Shaping a minibinder for a DUF1798 protein

A tyrosine sits in a loop beside the helices of the target, a DUF1798 domain-containing protein from Cytobacillus. The binder has 66 residues, with two helices joined by a very acidic loop. Every structure and binding effect here is computed, and none is measured.

Target: MNMMNKLAKHSKEMLMHLEWIEKRYIDGRKENKKADFFGEVKPYADKVKQELDVWKEEALHFLQSKATKKLWPMQINSAYDQIETCSIQAFYPETSKSRFTNQLQSAKYVVETLLRIVEESEV

Starting binder: QDKADKIEKRFPDIFERAAQYLSENGVYPEDDDDDEDDEDDDEATEEFAKILKEILKEIREEEKKQ

Structure prediction before any mutation:
Amino acid sequence: MNMMNKLAKHSKEMLMHLEWIEKRYIDGRKENKKADFFGEVKPYADKVKQELDVWKEEALHFLQSKATKKLWPMQINSAYDQIETCSIQAFYPETSKSRFTNQLQSAKYVVETLLRIVEESEV
Amino acid sequence: QDKADKIEKRFPDIFERAAQYLSENGVYPEDDDDDEDDEDDDEATEEFAKILKEILKEIREEEKKQ
Repeated sequence: MNMMNKLAKHSKEMLMHLEWIEKRYIDGRKENKKADFFGEVKPYADKVKQELDVWKEEALHFLQSKATKKLWPMQINSAYDQIETCSIQAFYPETSKSRFTNQLQSAKYVVETLLRIVEESEV
Repeated sequence: QDKADKIEKRFPDIFERAAQYLSENGVYPEDDDDDEDDEDDDEATEEFAKILKEILKEIREEEKKQ
């Protein structure tokens, strides 16, 4: 199976998670929605963590084999941490809005940039 | 199911523990303004997330033992 095709698919899925994460946070702040840790937070955080582990491994391998100046391994590591953190913080409106939004947008930029590089490499 | 019950017994108030930590350290729910000079809130926000990530890691390790 082609590693670039897997990475593109998983990056698109990660972008879908980031959209959901942002919406969950916004809805939680508007409605003062309490989180159910075992019913909602843990199942989602576990799902994202498993997908993040795979995505990070594939992304780092891709960058090692495909020399590009547009994205660096340290940015992948940072996005990994930011997405994991946001996937949890989305359920807790006590989280700083500016901090959450900045982390989310930073991670989104990295995933989108990686996806563009991968899709350009397929041509 | 039995694994979920065991973990819940060990960590019954994970949300309450984390929220109490934030309350004791001065973190409050933010209004919808764009004030970006809340450095103390930023530090407590990061510590809250760190606490939850460590709790989740510990729960995952307990699940592996089962």

Each mutant is made from and compared with the template, the best design so far, which is replaced only after a predicted gain. All mutations are in the binder. The first template has no reliable modelled position on the target, so its contacts are unknown.

What happens with R60→Y, which trades a positive charge in the second helix for an aromatic ring?

Result: The mutant is predicted to bind worse. It also lacks a reliable pose, so contacts cannot explain why.

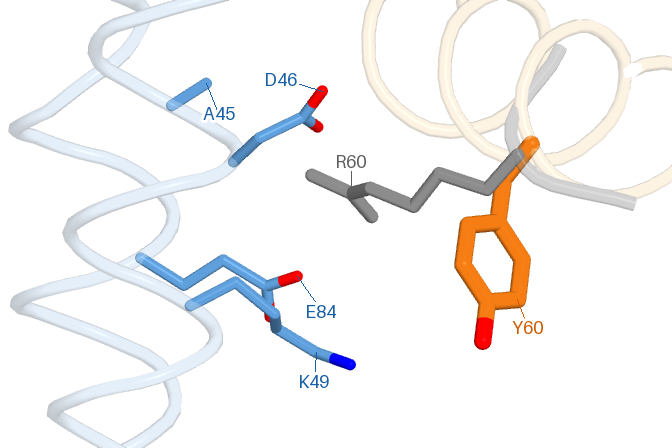
R60→Y near target A45, D46, K49 and E84, with the old side chain gray, the new one orange and target residues blue. Each close-up shows one of several predicted models, with close polar atoms joined by dashes; only those that persist from model to model count as bonds in the text.

How does L22→E, placing a charge in the first helix, compare?

Result: Predicted binding is unchanged, and the binder's position remains uncertain.

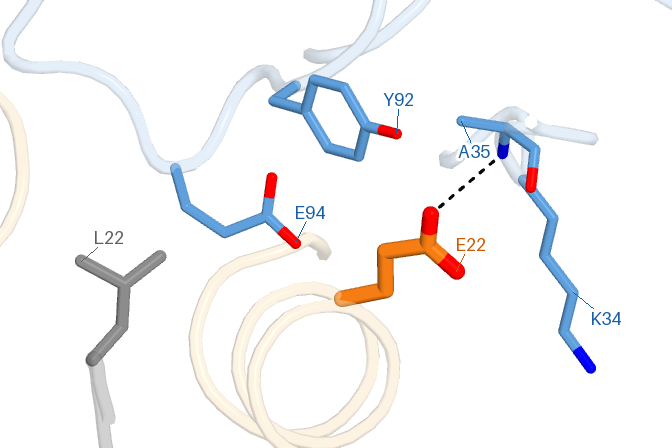
L22→E near target K34, A35, Y92 and E94, with the old binder laid onto the new pose.

What follows from P12→Q, replacing a proline within the first helix?

Result: Predicted binding is improved, and this becomes the template. The binder now takes a definite pose, with Q12 grazing target F38. So light a contact suggests that the benefit comes from the helix itself, since glutamine supplies the backbone hydrogen bond that proline cannot.

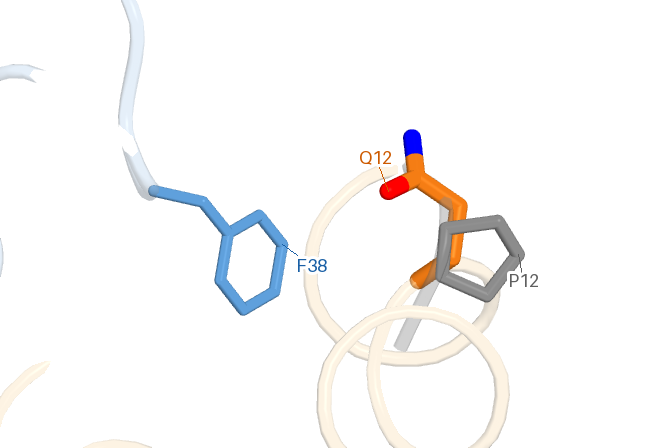
P12→Q beside target F38.

Loop residue D33 brushes target K97. What does D33→E do?

Result: Predicted affinity is about the same. E33 makes no lasting contact. Binder E46 gains contact with target R99, while binder T45 loses a hydrogen bond to the target S96 backbone.

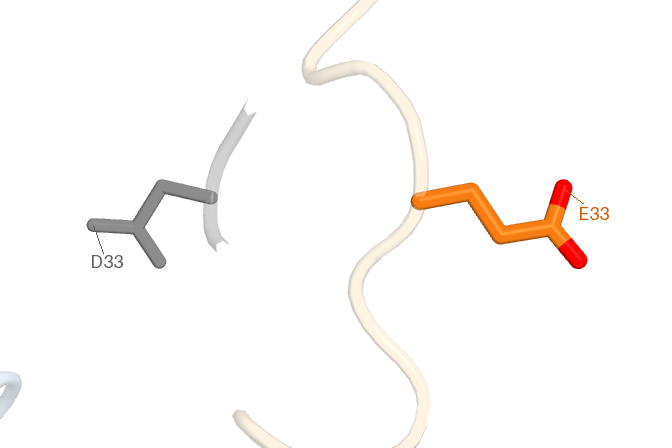
D33→E, with the old binder laid onto the new pose and no target residue near enough to draw.

F15 and I55, one on each helix, both rest on target F37. How do F15→H and I55→V fare together?

Result: The pair is predicted to bind better and is carried forward. Both still touch target F37, and H15 also packs against and hydrogen-bonds to target Y92. Binder D32 gains a salt bridge with target R29. These additions may help, but neither mutation can be credited separately.

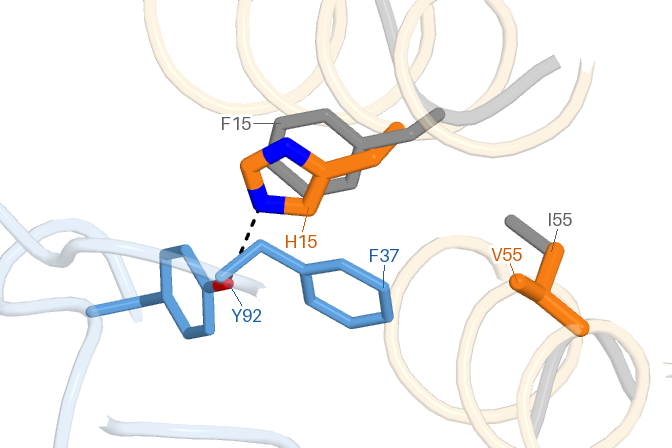
F15→H and I55→V beside target F37 and Y92.

E8 lies against target F38, L22 against target E94, and loop residue D38 has no steady partner. K53 forms a salt bridge with target D81, hydrogen-bonds to target T85 and packs against target E84 and I88. What comes of combining E8→I, L22→Y, D38→N and K53→N?

Result: The predicted loss is large, and the pose is no longer reliable. Short, neutral asparagine is unlikely to replace lysine in that acidic patch, though any of the four mutations could contribute.

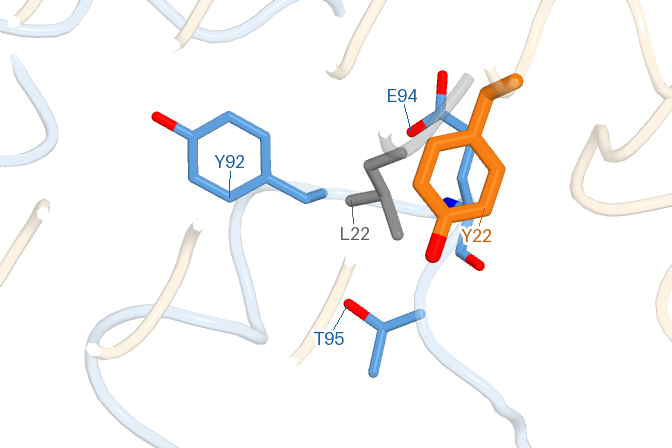
L22→Y near target Y92, E94 and T95, with the mutant laid onto the template's pose.

D41, in the second helix, makes no regular contact. What is the effect of D41→E?

Result: Predicted binding is unchanged. E41 only skims target S96. Binder V27 gains contact with that serine, while binder Y28 and D32 lose packing, so the shifts may cancel.

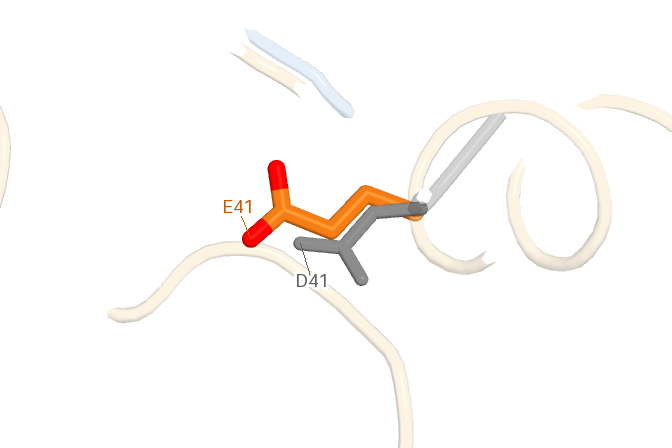
D41→E, with no target residue near enough to draw.

H15 touches target F37 and hydrogen-bonds to target Y92, whereas A19, D41 and I51 have no steady partners. What about H15→V, A19→L, D41→E and I51→T together?

Result: Predicted affinity is higher, and all four enter the template. V15 keeps the contact with target F37, and L19, one turn along, now packs against target Y92. E41 and T51 hold no steady contacts. Nonpolar cover for the two rings is a plausible cause, although this mutant isolates no single mutation.

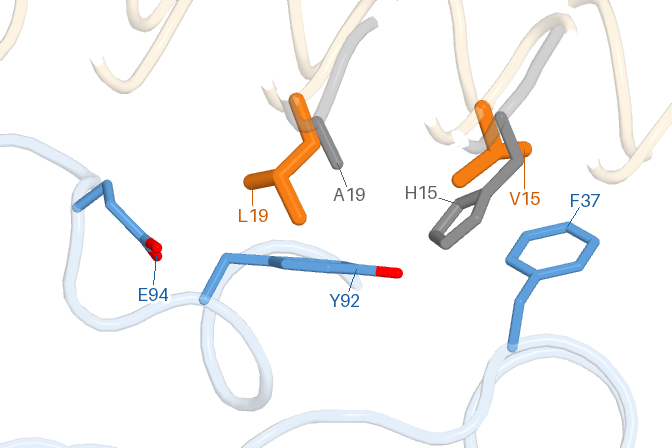
H15→V and A19→L near target F37, Y92 and E94.

G26, in the loop, just reaches target E94. How does G26→S turn out?

Result: It brings a predicted gain and is kept. S26 packs against target E94 and hydrogen-bonds to its backbone. Binder Y28 also gains hydrogen bonds to target N32 and the target R29 backbone, although binder P29 leaves target P93. Serine, less flexible than glycine, probably helps seat the loop.

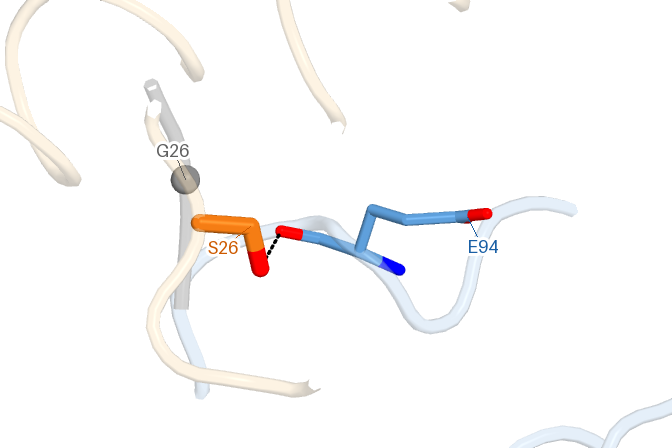
G26→S beside target E94.

Q12 grazes target F37 and F38, L22 rests on target E94, D34 has no steady partner, and E46 forms a salt bridge with target R99. What do Q12→D, L22→F, D34→E and E46→R do as a set?

Result: Predicted binding is reduced. R46 puts a positive charge beside target R99, turning attraction into likely repulsion. F22 touches target E94 and T95, but binder S26 loses its hold on E94. Either effect could contribute, as could aspartate's poor fit to a helix at position 12.

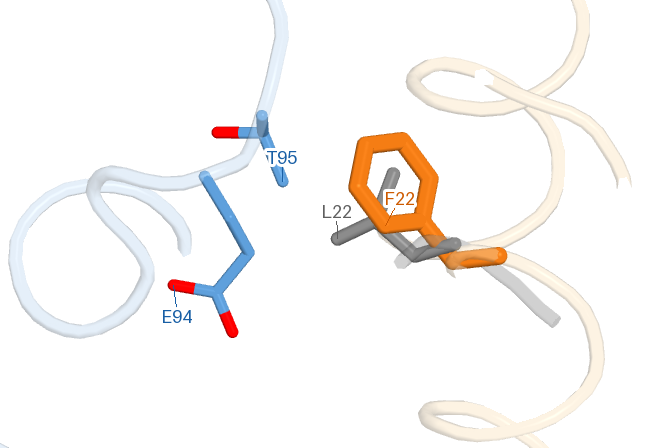
L22→F beside target E94 and T95.

E8 leans on target F38. What happens when E8→K reverses its charge?

Result: Predicted affinity holds level. K8 touches the same ring, suggesting that the side chain's carbon stem matters more than its charge.

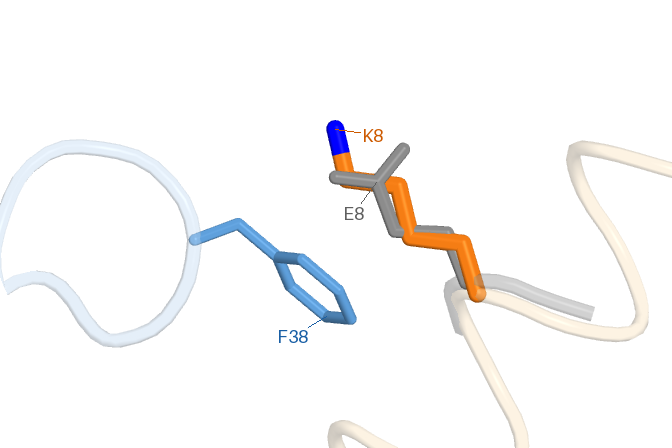
E8→K beside target F38.

D42 hydrogen-bonds to target S96 and touches target R99, while L52 sits against target F37, I88 and Y92. How does the combination of D42→N and L52→W compare?

Result: It is predicted to bind far worse, with no dependable pose. Tryptophan may be too bulky for this hydrophobic patch, and asparagine removes a negative charge near target R99. Their effects cannot be separated here.

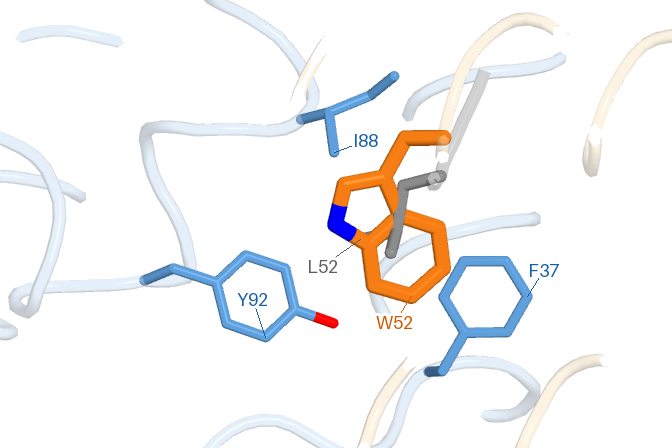
L52→W among target F37, I88 and Y92.

V15 packs against target F37. What does V15→H do in the present template?

Result: Predicted affinity is lower. H15 touches target F37 and regains its hydrogen bond to target Y92, but binder Y28 loses its bond to the target R29 backbone. Histidine belonged to an earlier predicted gain, when position 19 was alanine. With L19 already covering target Y92, the smaller valine may fit more comfortably.

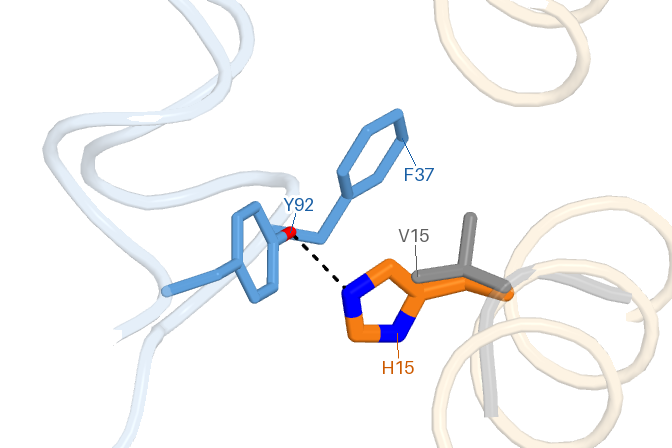
V15→H beside target F37 and Y92.

E8 touches target F38, and D33 now has no steady contact. What follows from pairing E8→K with D33→E?

Result: Predicted binding is unchanged, as it was for each alone. K8 stays on target F38, and E33 finds no partner.

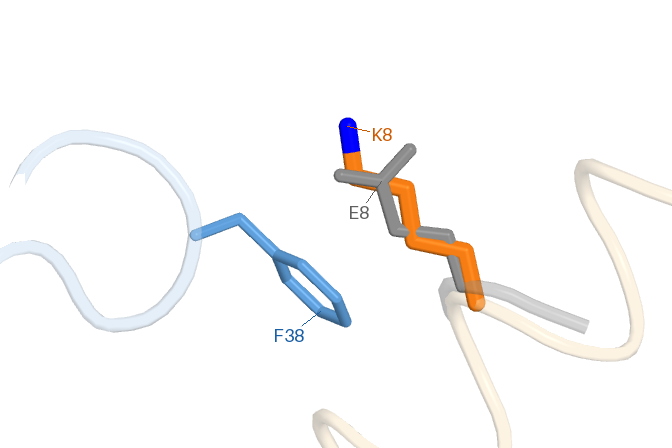
E8→K beside target F38.

D37, in the acidic loop, has no lasting contact. What is the effect of D37→P?

Result: The mutant is predicted to bind better and takes over as the template. P37 only brushes target S98, which explains little. Proline may stiffen the loop, or removing one of many neighbouring negative charges may help.

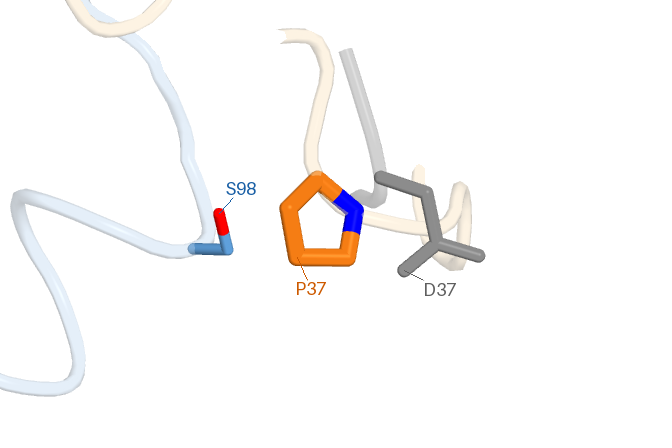
D37→P near target S98.

L52 meets target F37, I88 and Y92. What happens with L52→A alone?

Result: Predicted affinity is much lower. A52 still touches target F37 and I88 but no longer reaches Y92, and binder Y28 loses its hold on target R29. Alanine probably leaves a gap at the centre of the interface that leucine fills.

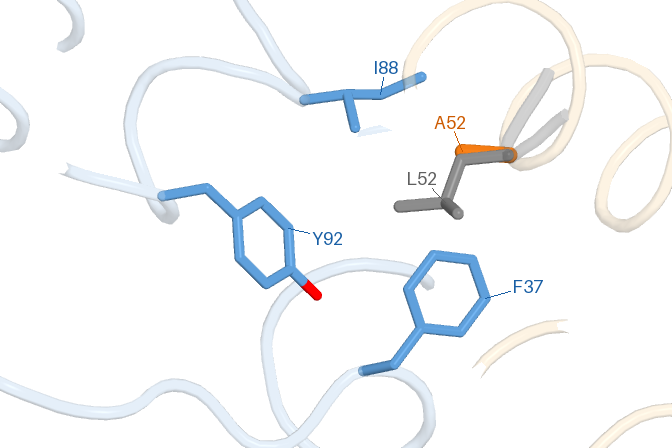
L52→A among target F37, I88 and Y92.

D2, at the start of the first helix, has no steady partner. How does D2→T fare?

Result: Predicted binding stays about the same. T2 likewise makes no lasting contact, as expected of a position outside the interface.

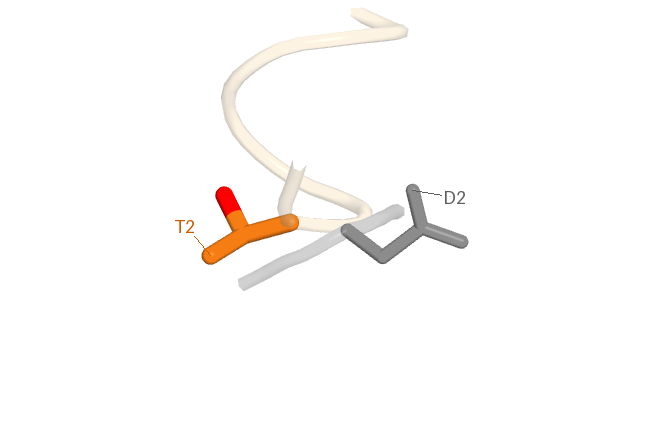
D2→T, with no target residue near enough to draw.

Y28 lies against target R29, N32, P93 and E94, hydrogen-bonding to N32 and the R29 backbone. P37 brushes target S98, A49 touches target Q89, and V55 touches target F37. What comes of Y28→R, P37→V, A49→S and V55→A together?

Result: There is a predicted loss. S49 gains a hydrogen bond to target Q89, but R28, V37 and A55 have no steady contacts. Losing the tyrosine's broad footprint is a likely contributor, though it is not tested alone.

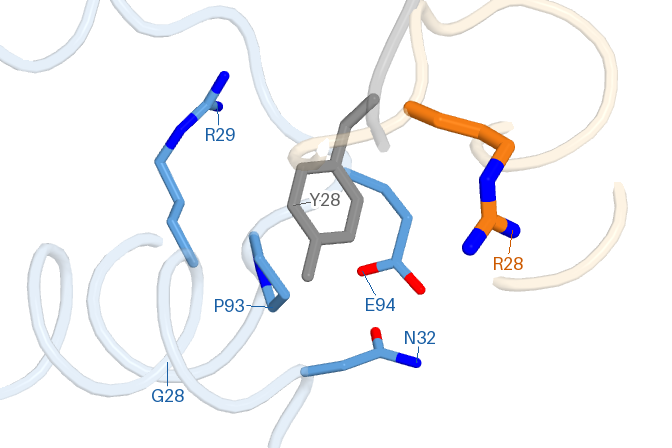
Y28→R near target G28, R29, N32, P93 and E94.

K3 has no regular contact, and V15 rests on target F37. What do K3→R and V15→H do together?

Result: The pair is predicted to bind worse. R3 has no partner, and H15 again touches target F37 and hydrogen-bonds to target Y92. Histidine is the probable cause, given its earlier predicted loss alone.

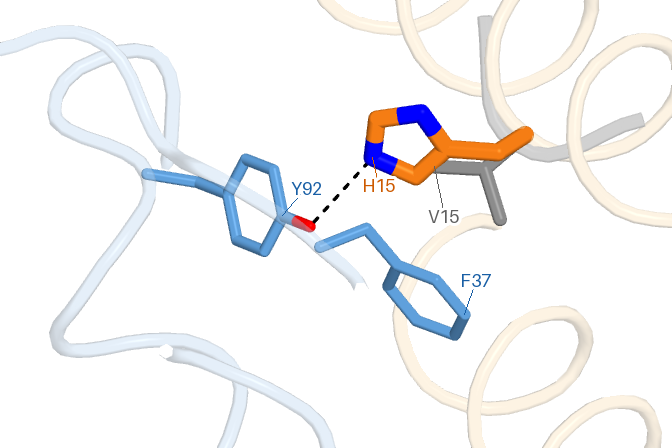
V15→H beside target F37 and Y92.

The best design overall is the D37→P mutant, which is predicted to bind far better than the start and has a confidently modelled interface. It carries P12→Q, F15→V, A19→L, G26→S, D37→P, D41→E, I51→T and I55→V.

Final binder: QDKADKIEKRFQDIVERALQYLSENSVYPEDDDDDEPDEDEDEATEEFAKTLKEVLKEIREEEKKQ

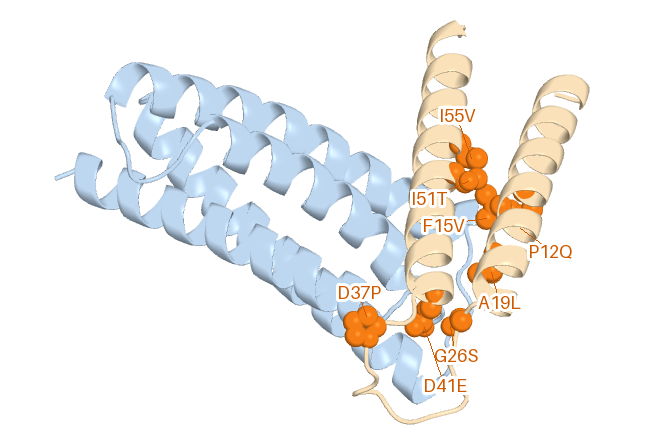
The final complex, with the target pale blue, the binder pale orange and side chains that differ from the start as orange spheres.

The predictions favor a binder that covers target F37, F38, I88 and Y92 with well-fitted nonpolar side chains. Leucine at binder position 52 is central, supported by V15, L19, F48, V55, L56 and I59. In the loop, they favor serine at 26 against the target E94 backbone, tyrosine at 28 against target R29 and N32, and proline at 37.

Around that core, the models favor complementary polar groups: acidic D42 and E46 facing target R99, and K53 beside target E84 and T85, though these were changed only in combinations. Binder positions 2, 8 and 33 tolerate the substitutions tried. The predictions argue against proline at 12, histidine at 15 alongside L19, and alanine at 52. Less certainly, they also disfavor tryptophan at 52 and a positive charge facing target R99.